Designing a nanobody against a TerB family protein

The target is a TerB family tellurite resistance protein from Bacteroidota, or possibly one domain of it.

Target sequence: MRDRKEILKDIILINGDLSLLEKELSPYSWDVEESLIVLKGIDFVTLFKKSIEDKVTFESLVKWANLIECRDDIDFETDVLQEYIFEIANPEINGELTRERVNEIILDLEMKIERTE

The binder is a nanobody of 126 residues, which at the start has no reliably predicted position on the target.

Starting sequence: QVQLQESGGGLVQAGGSLRLSCAASGRTRNVYAMGWYRQAPGKEREFVATIILDILTAYADSVKGRFTISRDNAKNTVYLQMNSLKPEDTAVYYCAAAKGSGKYYRNLEKYPRGYWGQGTQVTVSS

The predicted pose of the binder on its target:
């Protein structure tokens, strides 16, 4: 049984099958006293560039967002990341994800990362 | 563990106003959706209003234009301003919250990790 943080790191970047990674997490409690990992802007950009390169499907990004949205053990570096997670997780409300929208998000986050450096 | 505490219920005459409050405590990080449901005697619990982050509000048709939901994220508190109250609004009002919400924002009772308050009575007399 792998360390919980290692599984969460793979989930953050979709380094593997999300269904198998989620199953690997199942022995661990959803409720925790403190978050174990922080999703950073750079992680988000790295993952979204994988989707532009066709290494990760948009369907997988929606699954990923739904998985992360609900978890206590993952925190977010900034509020804007939480807003993007909500957008992606809820296509019924916010519309289907497009390559144009993915590129807009990448650009926005890259600008924000650059300005705080 | 999220705990919800409602307040602000009471007796009011038709046409009057009440403001309900619901304070969330415990592990409130990632509580995306908060909202209100109500249950009149002998009826099923029904959706009233929800607010998701500071982005989306939604209302039942029966309360649109009369009720306003708002949220104070610093206090983890949601409010329901109820104006132009009618006897048909008489019910126990329940606060509800969820850590993931988009698919269930009108049906939080179907969401497996939803949280509910104990309820507050609102009685509107004619």

The target site takes in the loop residues W30 to S35, C70 to D72 and N90, the strand residue F76, and helical residues including N66, E69, Q82, E83, I85, F86 and I93. Numbering runs sequentially along each chain, with no antibody scheme, and all mutations are in the binder. Every structure and effect described here is computed, and none is measured.

1. Q: Is K99N+Y111W, in CDR3, favourable or unfavourable for binding? A: Neither; it is predicted to be neutral. One mutation removes a positive charge and the other enlarges an aromatic ring. The binder cannot be placed with confidence before or after, so there are no contacts to interpret. The starting sequence remains the working design.

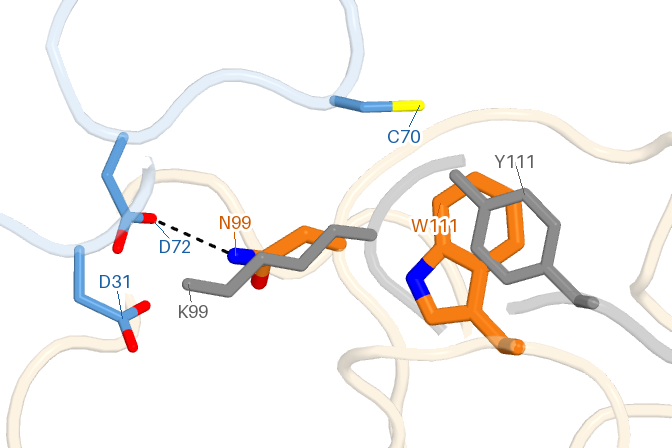
Close-up of K99N+Y111W, with old side chains in gray, new ones in orange, and target D31, C70 and D72 in blue. Only one of the repeated predictions is pictured each time, with dashes for its possible hydrogen bonds; the discussion ignores those that don't recur across predictions.

2. Q: Should Y32W, in CDR1, bind worse than the working design? A: No, it is predicted to bind far better. The binder now takes a definite position, with W32 lying against target E69, F76, Q82, I85 and F86 and hydrogen bonding to Q82. The broader ring probably covers this partly hydrophobic patch well enough to anchor the complex. Y32W joins the working design.

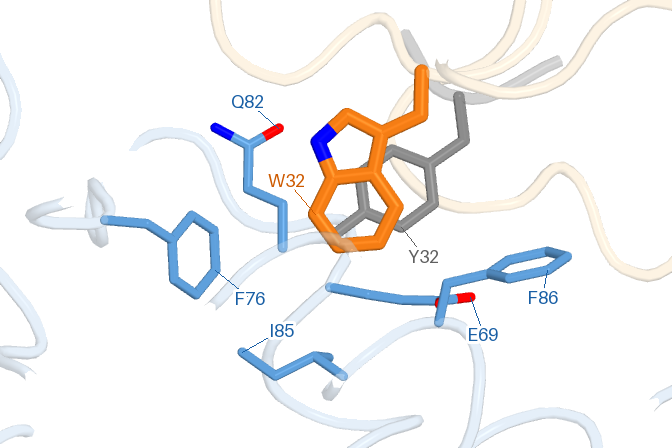
Close-up of Y32W with target E69, F76, Q82, I85 and F86.

3. Q: How does K99P, in CDR3, change binding? A: It erodes predicted binding. K99 rests against target C70 and forms a salt bridge with target D72, whereas proline only grazes target E69 and C70. Binder R29 also loses contacts while binder R27 gains some. Losing the charge pair is a likely cause, and lysine stays.

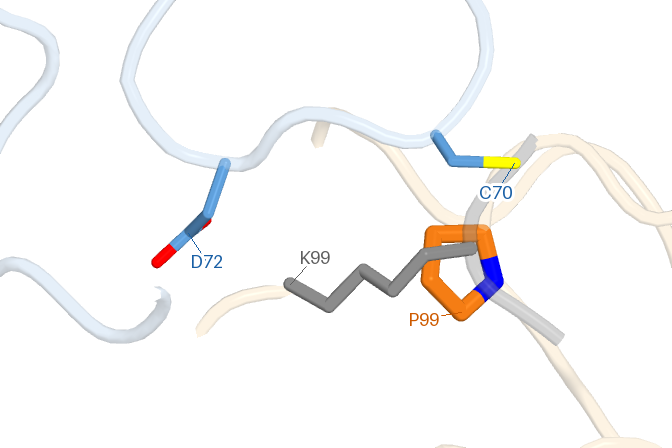
Close-up of K99P with target C70 and D72.

4. Q: Does S101T, in CDR3, retain, exceed or fall short of the working design's binding? A: It falls short in the prediction. Threonine keeps the backbone hydrogen bond to target E69, but loses serine's side-chain bond to that residue and its packing on target F86. The salt bridge from binder R113 to target D31 also goes, despite gains elsewhere. The extra methyl group may unsettle the loop, and serine stays.

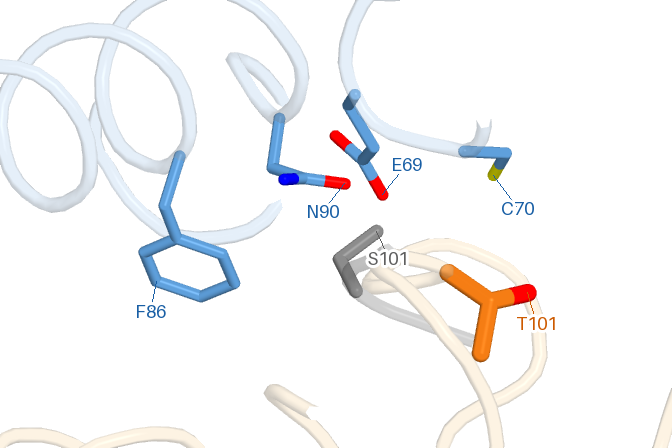
Close-up of S101T with target E69, C70, F86 and N90.

5. Q: How does L56F+Y105W alter recognition of the target? A: Modelled recognition improves. In CDR2, F56 keeps leucine's contact with target F86 and also reaches target I93. In CDR3, W105 meets I93 too, where tyrosine had no stable partner. Fuller coverage of this hydrophobic surface may outweigh the hydrogen bonds lost by binder K103, though neither mutation can be credited alone. Both are carried forward.

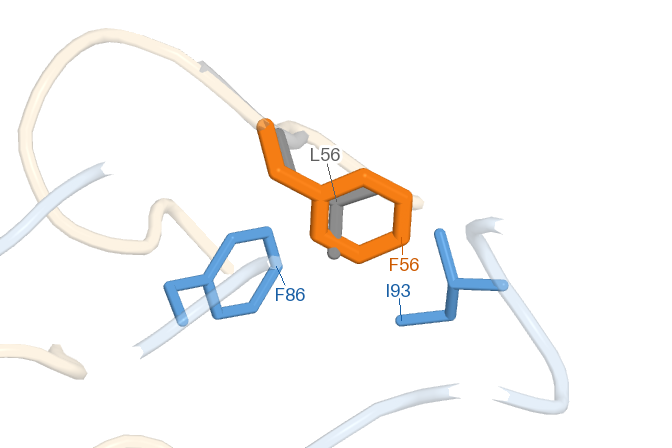
Close-up of L56F with target F86 and I93.

6. Q: If we swap in G100P, in CDR3, does the binder hold on any differently? A: Yes, it is predicted to hold far less well. G100 makes a backbone-to-backbone hydrogen bond with target E69, while proline merely brushes target E69 and C70. Proline has no amide hydrogen and restricts the backbone, either of which could explain the lost bond. Glycine stays.

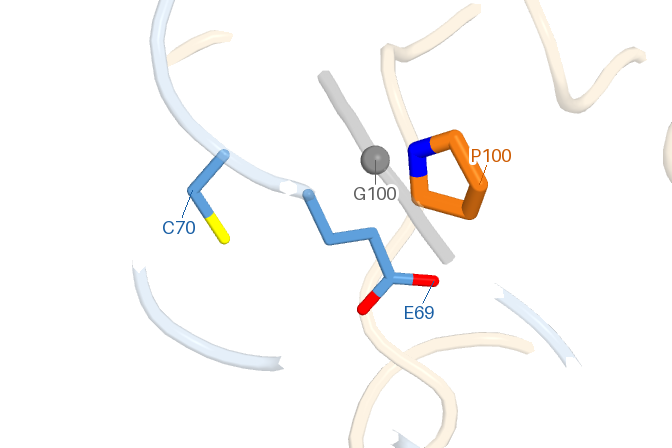
Close-up of G100P with target E69 and C70.

7. Q: Is W32T favourable or unfavourable for binding? A: Unfavourable, as computed. Tryptophan spans target E69, F76, Q82, I85 and F86, but threonine hardly reaches Q82. It seems too small for the patch, and a new hydrogen bond from binder N30 to target Q82 does not make up the difference. Tryptophan stays.

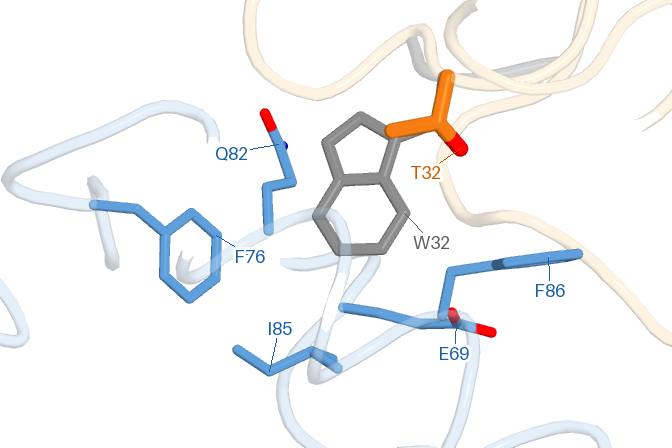
Close-up of W32T with target E69, F76, Q82, I85 and F86.

8. Q: Should R113M, in CDR3, bind worse than the working design? A: Yes, it is expected to bind far worse. Arginine lies against target W30 and C70 and forms a salt bridge with target D31. Uncharged methionine finds no lasting contact, which probably loosens this side of the interface, even though binder R106 gains a salt bridge with target E92. Arginine stays.

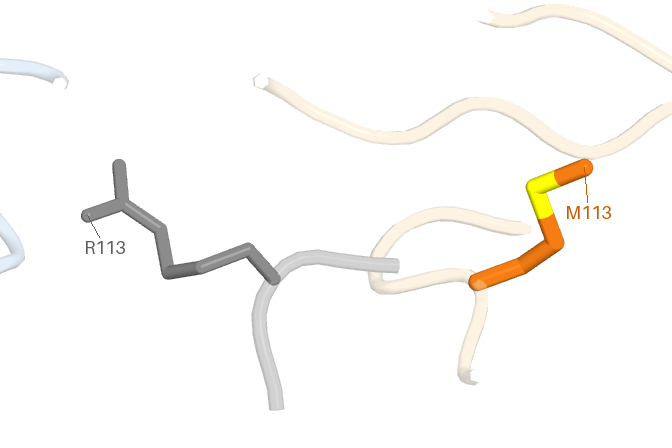
Close-up of R113M, with the previous binder laid onto the new pose.

9. Q: How does G100D+G102H, in CDR3, change binding? A: It weakens predicted binding. H102 packs against and hydrogen bonds to target N90, where glycine only skimmed target E69. D100, however, gives up the backbone bond to E69 and puts a negative charge beside that acidic residue. Repulsion is a plausible cause, although the two effects are not separated. Neither mutation is kept.

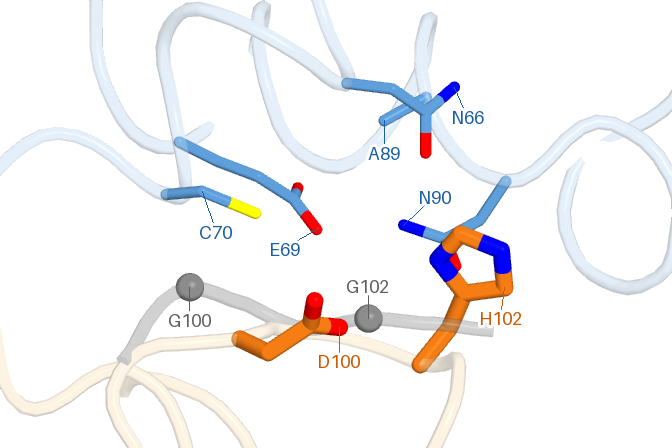
Close-up of G100D+G102H with target N66, E69, C70, A89 and N90.

10. Q: Does R29G, in CDR1, retain, exceed or fall short of the working design's binding? A: It is predicted to exceed it. Arginine bonds to the backbone of target E33 and D72, lies against target E34, S35 and D72, and pairs with target D75. Glycine has only a faint contact with target Q82. Binder Q1 now reaches target D31 and D72, and binder R27 shifts its bonding, but the contacts do not clearly explain the gain. R29G joins the working design.

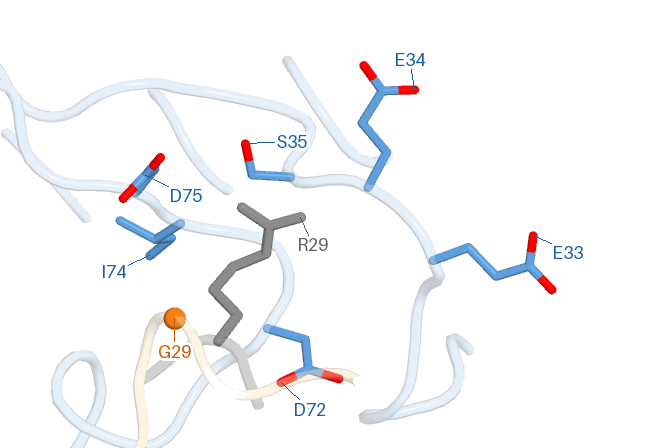
Close-up of R29G with target E33, E34, S35, D72, I74 and D75.

11. Q: How does W32R alter recognition of the target? A: Modelled recognition worsens sharply. Arginine still touches target F76 and hydrogen bonds to target Q82, and it adds a bond to the backbone of target E69. Yet tryptophan's packing against target E69, Q82, I85 and F86 disappears. This suggests that the patch needs a broad nonpolar face more than added polar bonds. Tryptophan stays.

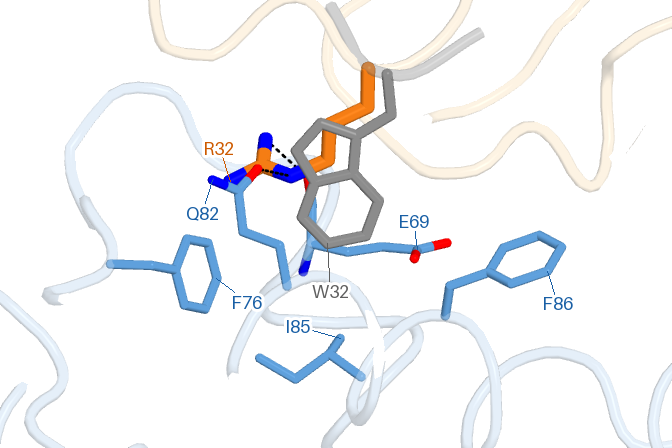
Close-up of W32R with target E69, F76, Q82, I85 and F86.

12. Q: If we swap in K99W+G102Y, does the binder hold on any differently? A: Yes, its predicted hold is far weaker. W99 touches and hydrogen bonds to target D72, but lacks lysine's salt bridge there and its contact with target C70. Y102 reaches target N90 and I93, which glycine did not. The lost charge may matter, as may the bulk of either ring. Neither mutation is kept.

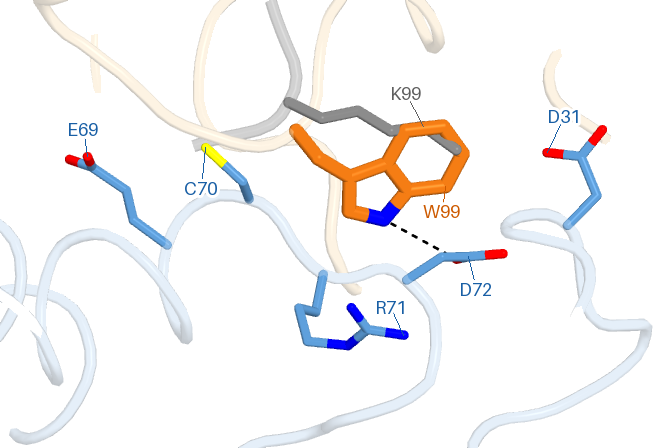
Close-up of K99W with target D31, E69, C70, R71 and D72.

13. Q: Is R113S favourable or unfavourable for binding? A: Strongly unfavourable in the prediction. In the current working design, R113 forms salt bridges with target D31 and D72, lies against target W30 and C70, and bonds to the C70 backbone. Serine keeps only a glancing touch on W30 and C70, probably because it lacks both reach and charge. Arginine stays.

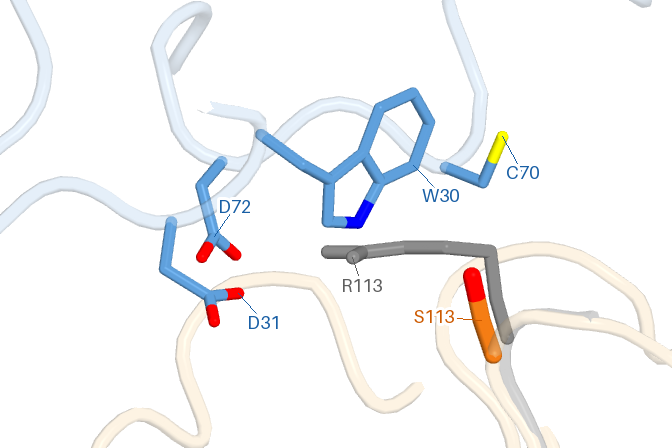
Close-up of R113S with target W30, D31, C70 and D72.

14. Q: Should R113K bind worse than the working design? A: Yes, its computed binding is far worse. Lysine keeps the positive charge and the packing against target W30, but loses the salt bridges to target D31 and D72 and the contacts with target C70. Charge alone appears insufficient: arginine's flat guanidinium group can donate hydrogen bonds across a wider span. The variant is dropped.

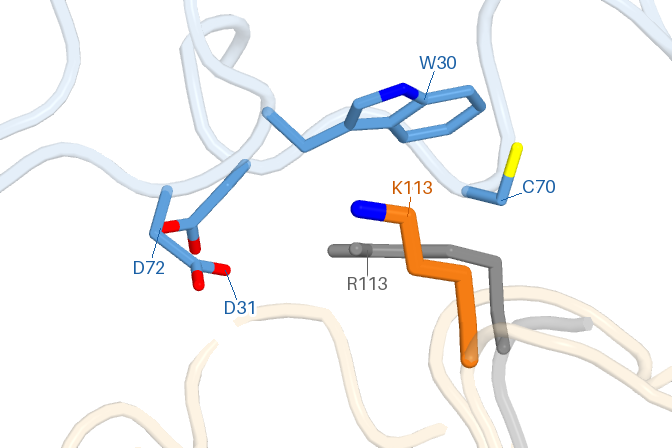
Close-up of R113K with target W30, D31, C70 and D72.

15. Q: How does I55Y, in CDR2, change binding? A: It reduces predicted binding. Isoleucine sits against target E83 and F86, while tyrosine keeps only E83. The compact, branched side chain probably fits beside F86 better than the longer ring does. Isoleucine stays.

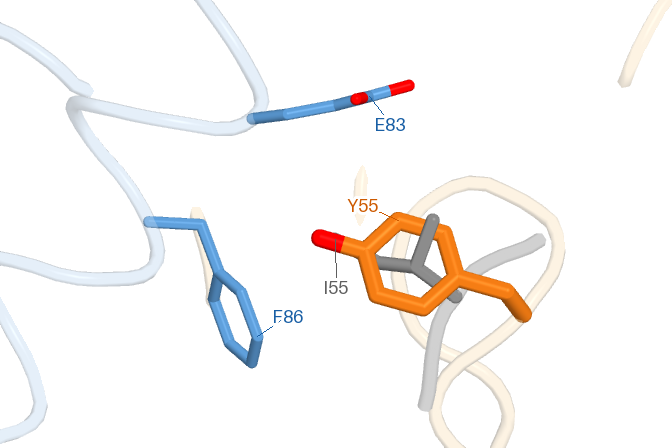
Close-up of I55Y with target E83 and F86.

16. Q: Does K99Y retain, exceed or fall short of the working design's binding? A: It is predicted to fall far short. Tyrosine lies against target C70 and D72 but cannot form lysine's salt bridge. Binder W32 also loses its hydrogen bond to target Q82, and binder R113 its packing on target C70. Packing seems a poor substitute for charge here, and lysine stays.

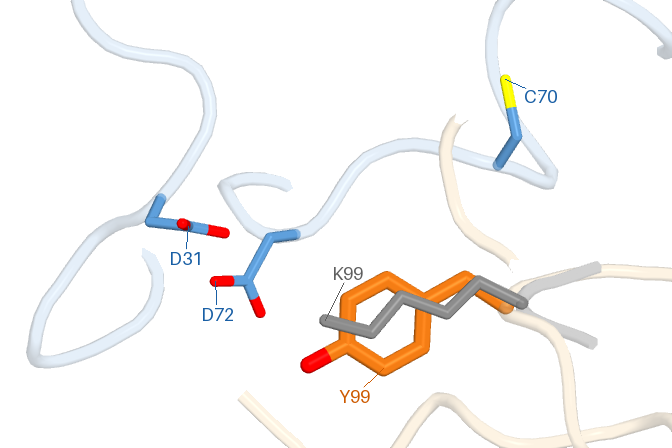
Close-up of K99Y with target D31, C70 and D72.

17. Q: How does R113E alter recognition of the target? A: Modelled recognition becomes far worse. Glutamate keeps none of arginine's contacts with target W30, D31, C70 and D72, and binder Q1 and R27 lose packing nearby. The target's aspartates probably repel the new negative charge, though the other variants at this position suggest that losing arginine is damaging enough. The working design is unchanged.

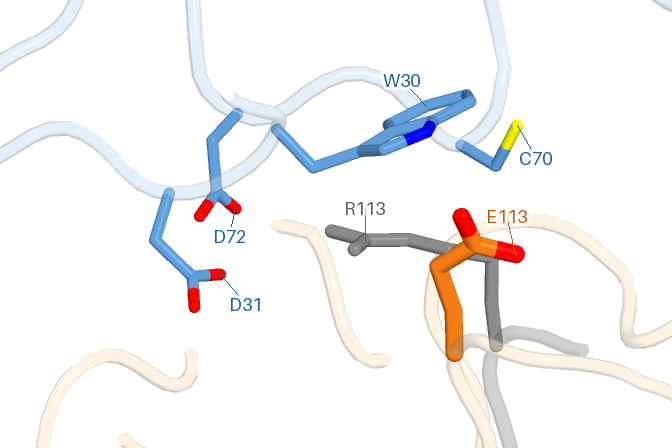
Close-up of R113E with target W30, D31, C70 and D72.

The best design overall carries R29G+Y32W+L56F+Y105W. It has a confidently modelled interface and is predicted to bind far better than the start.

Final sequence: QVQLQESGGGLVQAGGSLRLSCAASGRTGNVWAMGWYRQAPGKEREFVATIILDIFTAYADSVKGRFTISRDNAKNTVYLQMNSLKPEDTAVYYCAAAKGSGKYWRNLEKYPRGYWGQGTQVTVSS

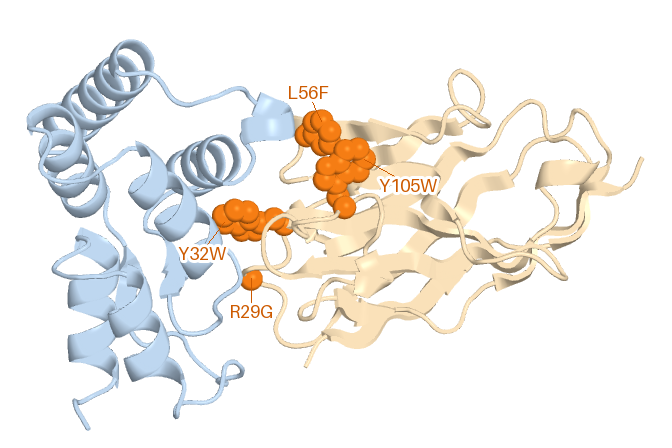
The whole final complex, with the target in pale blue, the binder in pale orange, and side chains that differ from the start as orange spheres.

What does this target want from a binder? The predictions favour hydrophobic cover for target F76, I85, F86 and I93. Tryptophan at binder position 32 is central, and neither small threonine nor charged arginine replaces it. Binder I52, L53, I55 and F56 gather around target F86, with isoleucine preferred to tyrosine at 55. Binder F56 and W105 are favoured as a pair, although W105 has no stable contact in the final model.

At the acidic loops around target D31 and D72, the predictions favour arginine specifically at binder position 113 and lysine at 99. Replacing that lysine looks neutral only while the binder lacks a settled position. Positive charge is not favoured everywhere, since glycine outperforms arginine at binder position 29.

Beside target E69, the predictions favour the small binder residues G100 and S101, which hydrogen bond to it. They argue against proline at 99 or 100, aromatic rings at 99, threonine at 101 and, less certainly, a negative charge at 100.